The target is a cyclic nucleotide-binding domain-containing protein from Actinomycetes; domains of this family typically sense small signaling molecules such as cAMP. The binder is a minibinder of 86 residues. All structures and binding effects described here are computed predictions, and none has been measured.

Target sequence: MSEFAHLASLSPAELAALARTGREVSFRTGERVITEGRPAQRCWLIRRGRVRLDVHVPGRCDVVVQTLGHGDLLGWSWLVPPYRWHFGAVADEPVHAIEFDTAALSELADEDPSFGRALTLMLFQALLERLQATRARLLDLYRNPAGGGVEYPCHGGAGQVPR

Starting design: DPLEEFYRSAKFMFFKFAIRFERKPPTPETKRIFREFYRKFNELMKKFEEELEEDEDLDEEELVERYMEKLEELFDEDMEQLERAR

The starting design sits mainly on the target's N-terminal segment and the helices after it, with nearby strands at the edge. Its first helix does most of the work. There, F15 fills a greasy patch made by the target's L7, L15, L18, A19 and F100, while F14 rests on P12 and L15, and F12 on F4. I19 touches the target's A19 and I98, and E22 lies against A19 and R20. K11 hydrogen-bonds to the backbone of A8 and L10, and R8 to the backbone of E3. The second helix adds F34 against A16, plus Y38 and F41 against P12.

Each round below alters the working design, meaning the best one so far. Try to answer each question before reading on.

## Round 1: K16L

How would you describe the impact of K16L on predicted binding?

Result: Positive, most likely. The substitution is carried forward. K16, on the first helix, has no steady contact with the target, whereas L16 packs against the target's R47. Nearby, the binder's R20 now forms a salt bridge with the target's E24, though it also sits close to the like-charged R47. A likely reason is that leucine removes a positive charge near R47 and offers a greasy surface instead.

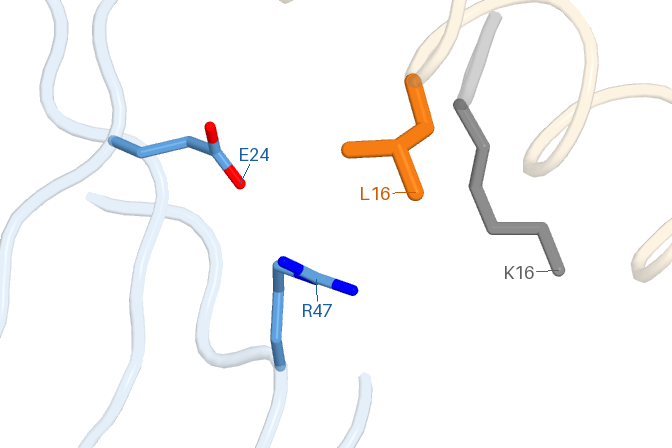
Close-up of K16L with the target's E24 and R47; the old side chain is gray, the new one orange and the target's residues blue. Only one of the repeated predictions is pictured each time, with dashes for its possible hydrogen bonds; a bond that most other predictions lack is treated as absent in the text.

## Round 2: I19A

What is the net effect on binding when the working design is altered to give the I19A variant?

Result: A large net loss in predicted binding, so I19 stays. In the working design, this first-helix isoleucine packs against the target's A19, G22, E24 and I98. With alanine, the model no longer settles on a reliable placement, so no new contacts can be read. Alanine is probably too small to fill the space that isoleucine occupies.

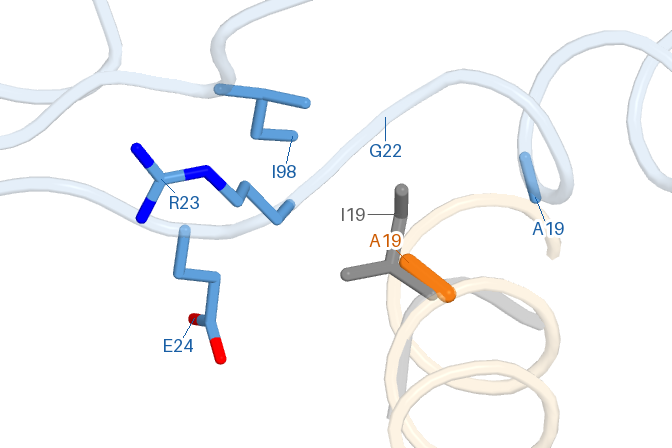
Close-up of I19A, with the variant laid onto the earlier design's pose, and the target's A19, G22, R23, E24 and I98.

## Round 3: R20G

Say what R20G does to the interaction with the target.

Result: It is predicted to loosen the interaction severely, and R20 is kept. R20 pairs with the target's E24 through a salt bridge while tolerating the nearby positive charge of R47. G20 has no side chain and makes no steady contact, and the binder's F12 also loses its packing on R47. The lost charge pairing with E24 is the likeliest cost.

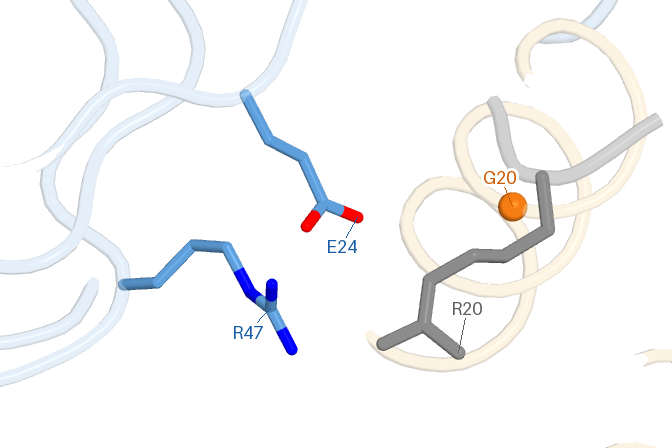
Close-up of R20G with the target's E24 and R47.

## Round 4: E22M + F41W

Is binding to the target preserved, improved, or reduced following E22M + F41W?

Result: Reduced, by a wide margin in the prediction, so neither substitution is kept. E22, late in the first helix, lies against the target's A19 and R20; F41, in the second helix, rests on P12. The model gives no trustworthy position for the variant. Methionine removes a negative charge beside R20, which may hurt, but this pair alone cannot show which substitution matters.

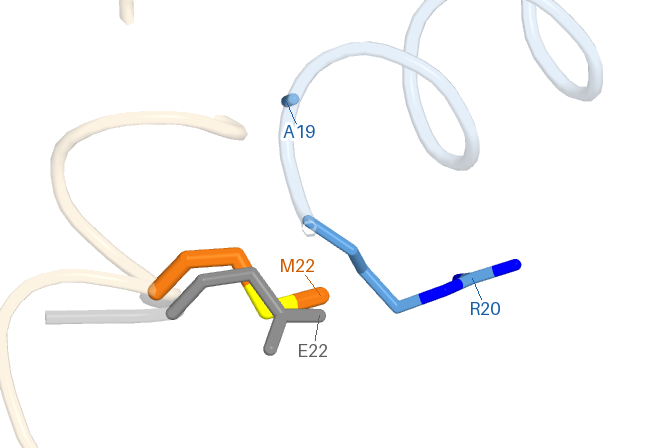
Close-up of E22M with the target's A19 and R20.

## Round 5: F14Y + I19V

Does F14Y + I19V reduce binding to the target?

Result: Yes, the prediction is a large reduction, and the working design is unchanged. F14 packs on the target's P12 and L15, and I19 on A19, G22, E24 and I98. Neither replacement can be placed with confidence. Tyrosine brings a polar hydroxyl to a greasy contact and valine is smaller than isoleucine; either could contribute, and the round does not separate them.

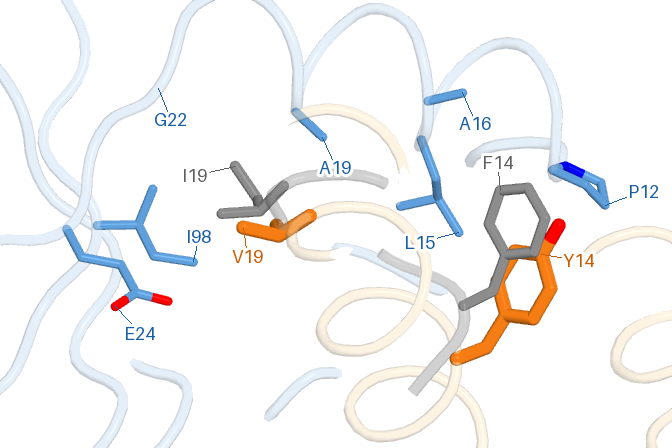
Close-up of I19V and F14Y with the target's P12, L15, A16, A19, G22, E24 and I98.

## Round 6: F12N + E22D

How would you describe the impact of F12N + E22D on binding?

Result: Negative, most likely, and strongly so; both substitutions are dropped. F12 packs against the target's F4, L7 and R47, while E22 sits by A19 and R20. The variant has no dependable modelled pose. Asparagine swaps a large aromatic ring for a small polar group, a plausible loss, while aspartate keeps the charge on a shorter side chain. Their separate shares remain unknown.

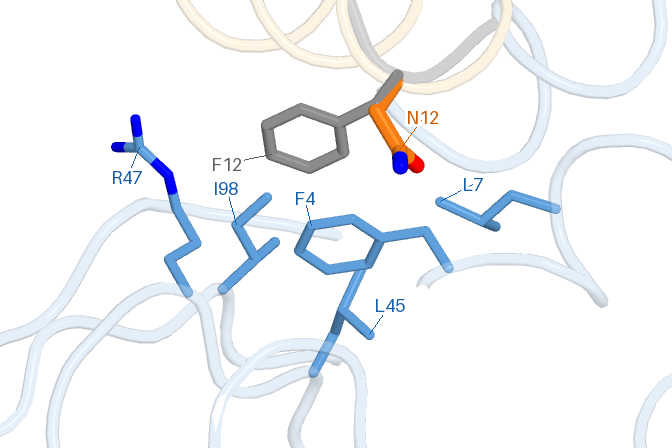
Close-up of F12N, with the variant laid onto the earlier design's pose, and the target's F4, L7, L45, R47 and I98.

## Round 7: E22M

What is the net effect on binding when the working design is altered to give the E22M variant?

Result: A large net loss, according to the prediction, and E22 remains. Here the methionine is tested alone, so the drop belongs to this position. E22 contacts the target's A19 and R20, and the model finds no settled arrangement for M22. Methionine is similar in length but uncharged, so the negative charge next to the positive R20 is probably what is missed.

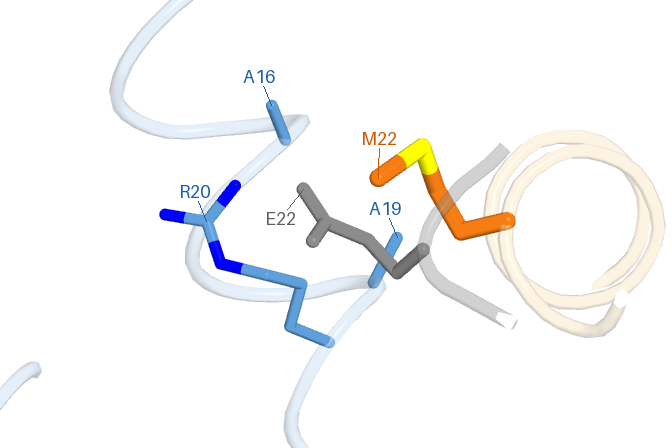
Close-up of E22M with the target's A16, A19 and R20.

## Round 8: F14L + L16M

Say what F14L + L16M does to the interaction with the target.

Result: It loosens the interaction greatly in the prediction, and neither substitution is adopted. F14 packs on the target's P12 and L15, and L16, gained in the first round, packs on R47. After the change, the binding pose is too uncertain to interpret. Leucine lacks the aromatic ring of phenylalanine, which may matter at P12 and L15, but the effect of L16M cannot be told apart.

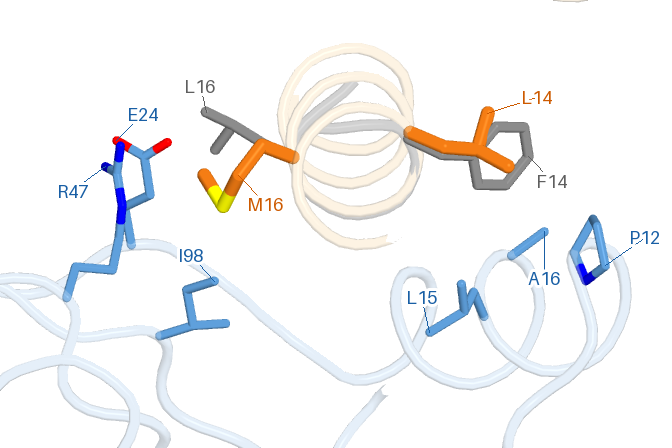
Close-up of L16M and F14L with the target's P12, L15, A16, E24, R47 and I98.

## Round 9: A18V

Is binding to the target preserved, improved, or reduced following A18V?

Result: Reduced, with a large predicted drop, so A18 is retained. This small first-helix residue makes only slight contact with the target's A16 and A19. V18 leaves the model without a convincing pose. Valine is bulkier, and there may be too little room for it so close to the target's helix.

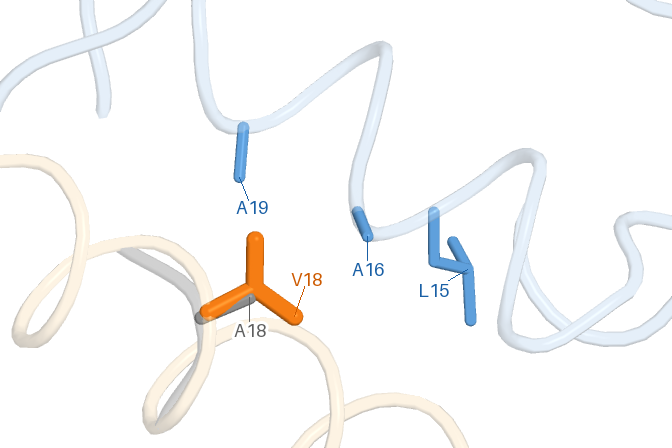
Close-up of A18V, with the variant laid onto the earlier design's pose, and the target's L15, A16 and A19.

## Round 10: F14Y + F15N

Does F14Y + F15N reduce binding to the target?

Result: Yes, it is predicted to reduce it heavily, and both phenylalanines stay. F14 covers the target's P12 and L15. F15 has the broadest greasy contact of the interface, touching L7, L15, L18, A19, I98 and F100. No reliable placement survives the change. A small polar asparagine suits such a greasy patch poorly, though F14Y may share the blame.

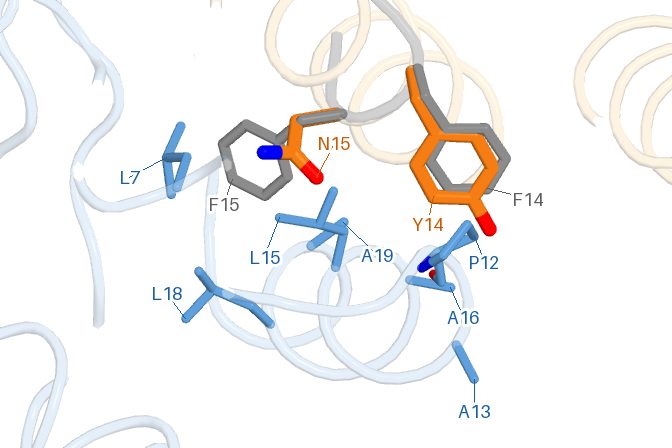
Close-up of F15N and F14Y, with the variant laid onto the earlier design's pose, and the target's L7, P12, A13, L15, A16, L18 and A19.

## Round 11: I19V

How would you describe the impact of I19V on binding?

Result: Negative, most likely, and by a large margin; the working design keeps I19. Tested alone, valine fails where isoleucine packs against the target's A19, G22, E24 and I98, and its own contacts cannot be read with confidence. Valine is greasy too, but one carbon smaller, so this site seems to need isoleucine's full size.

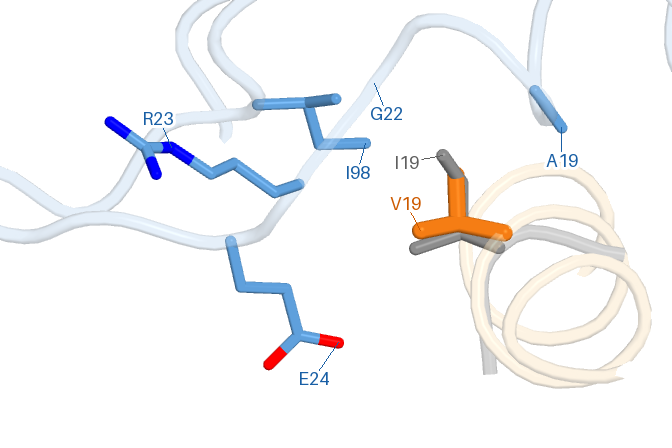
Close-up of I19V with the target's A19, G22, R23, E24 and I98.

## Round 12: R20I

What is the net effect on binding when the working design is altered to give the R20I variant?

Result: A large net loss in the prediction, and R20 is retained. The arginine's salt bridge with the target's E24 has no counterpart in an uncharged isoleucine, and the model cannot place the variant dependably. Isoleucine would also remove the like charge near R47, yet that brings no visible benefit. Pairing with E24 probably outweighs that repulsion.

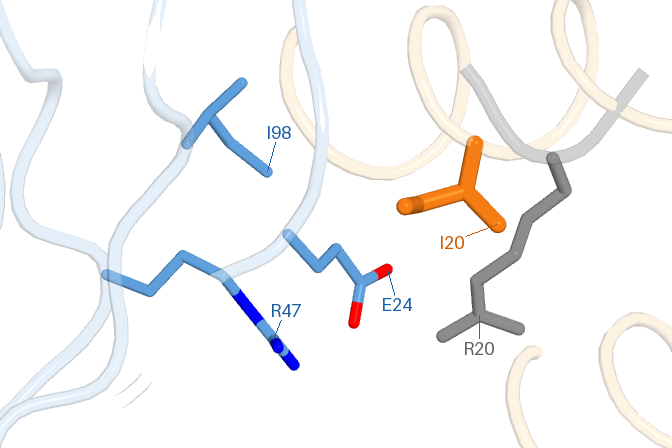
Close-up of R20I with the target's E24, R47 and I98.

## Round 13: R8N + V64S

Say what R8N + V64S does to the interaction with the target.

Result: It tightens the interaction, by prediction, and both substitutions are carried forward. R8, near the start of the first helix, packs on the target's F4 and A5. N8 keeps the contact with A5, gives up F4, and hydrogen-bonds to S2. V64, in the third helix, touches nothing on the target steadily, and neither does S64. The new polar contact may help, but the two substitutions came together, so the gain cannot be assigned.

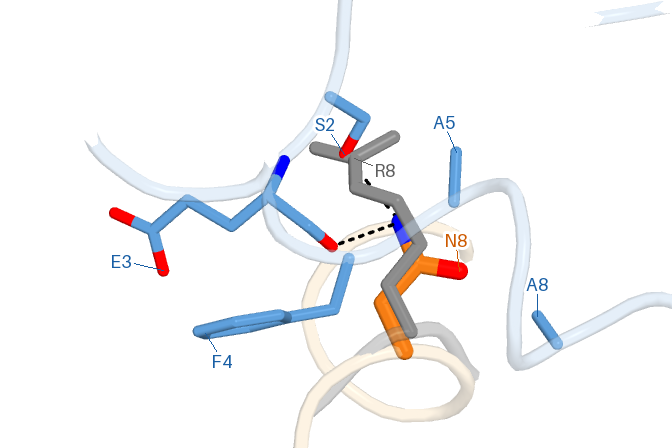
Close-up of R8N with the target's S2, E3, F4, A5 and A8.

## Round 14: E22P

Is binding to the target preserved, improved, or reduced following E22P?

Result: Reduced, and the predicted drop is large, so E22 stays. The glutamate's contacts with the target's A19 and R20 vanish, and P22 makes no steady ones. The neighboring R23 of the binder gains a hydrogen bond to the backbone of the target's G22, which does not make up for the loss. As with methionine, the negative charge near R20 is gone, a likely part of the cost.

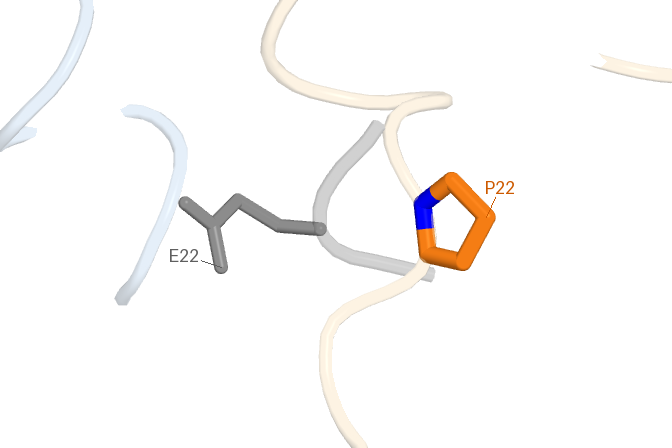
Close-up of E22P, with the old binder laid onto the new pose; no target residue is close enough to be drawn.

## Round 15: F12L

Does F12L reduce binding to the target?

Result: Yes, it is predicted to reduce it greatly, and F12 is kept. The phenylalanine packs on the target's F4, L7 and R47; L12 holds on to F4 alone. The binder's R20 also no longer sits close to R47. Leucine is greasy but smaller and not aromatic, so it probably covers too little of this surface.

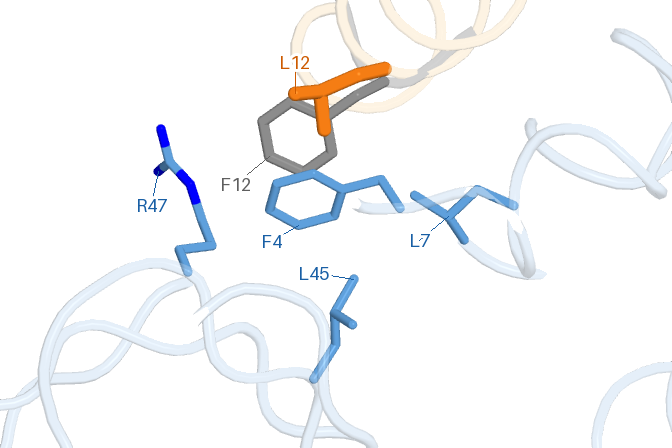
Close-up of F12L with the target's F4, L7, L45 and R47.

## Round 16: Y7I

How would you describe the impact of Y7I on binding?

Result: Positive, most likely, and the substitution is carried forward. Neither Y7 nor I7, on the first helix, makes steady contact with the target. The one listed gain is elsewhere: the binder's Y38 now hydrogen-bonds to the backbone of the target's A13. Whether that accounts for the improvement is unclear, since the contacts show no direct link to position 7.

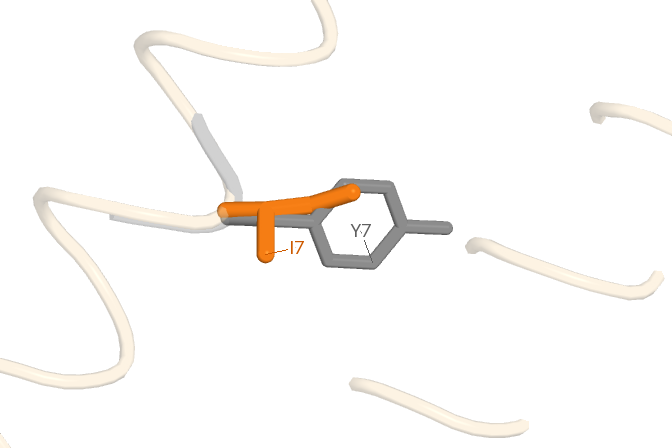
Close-up of Y7I; no target residue is close enough to be drawn.

## Round 17: E4M

What is the net effect on binding when the working design is altered to give the E4M variant?

Result: No net effect is predicted, and E4 is kept. Neither side chain touches the target steadily. The hydrogen bond from Y38 to the backbone of the target's A13 disappears, yet the expected binding hardly moves, which suggests that this bond adds little by itself.

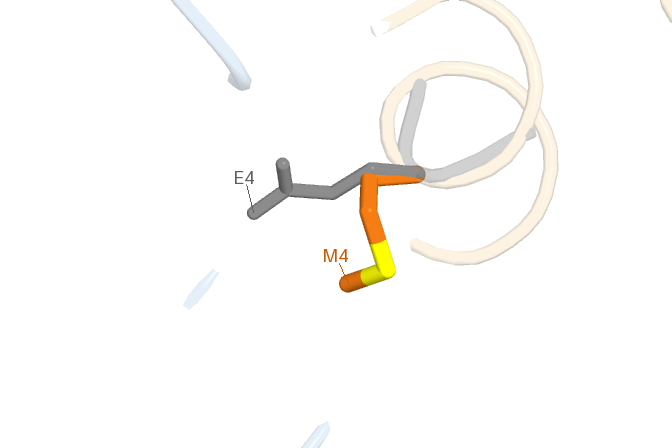
Close-up of E4M; no target residue is close enough to be drawn.

## The final design and what this target wants

The best design carries K16L, R8N, V64S and Y7I, and is predicted to bind far better than the starting design.

Final design: DPLEEFINSAKFMFFLFAIRFERKPPTPETKRIFREFYRKFNELMKKFEEELEEDEDLDEEELSERYMEKLEELFDEDMEQLERAR

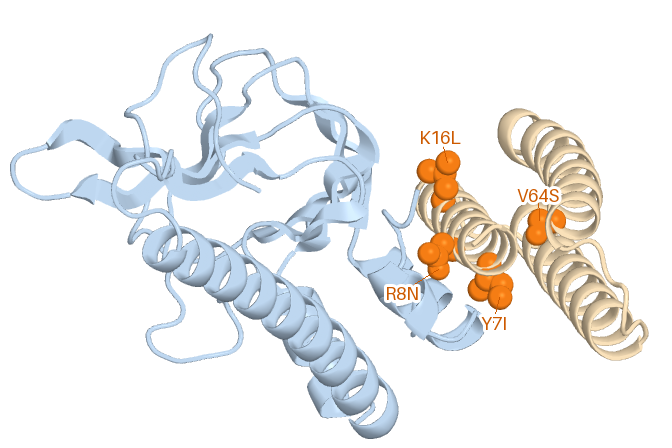
The whole final complex, with the target pale blue, the binder pale orange, and the side chains that differ from the start shown as orange spheres.

The predictions favor a first helix that presents a greasy face with well-placed charges. At position 19, isoleucine is favored: both alanine and valine, each tested alone, fall far short beside the target's A19, G22 and I98. At position 12, phenylalanine is favored over leucine. F14 and F15 are best left as large aromatics facing P12, L15 and the surrounding greasy patch, though every change there came with another, so that advice is less certain.

Charge matters at two places. R20 suits the target's E24, and neither glycine nor isoleucine replaces it. E22 suits the target's R20, and neither methionine nor proline does; aspartate was tried only alongside F12N, so it remains an open question. Near R47, leucine at position 16 is favored over lysine, while methionine there was never tested alone. Position 18 should stay small, since valine is predicted to be costly.

At the edges there is more freedom. Asparagine at position 8 appears in a better design, but its hydrogen bond to S2 is absent from the final interface and its share of the gain is unsettled. Y7I helps for reasons the contacts do not show, and E4 can change with little effect. What to avoid, then, is trimming or adding polarity to the central greasy side chains, removing the charges that face E24 and R20, and adding bulk where the helices sit close.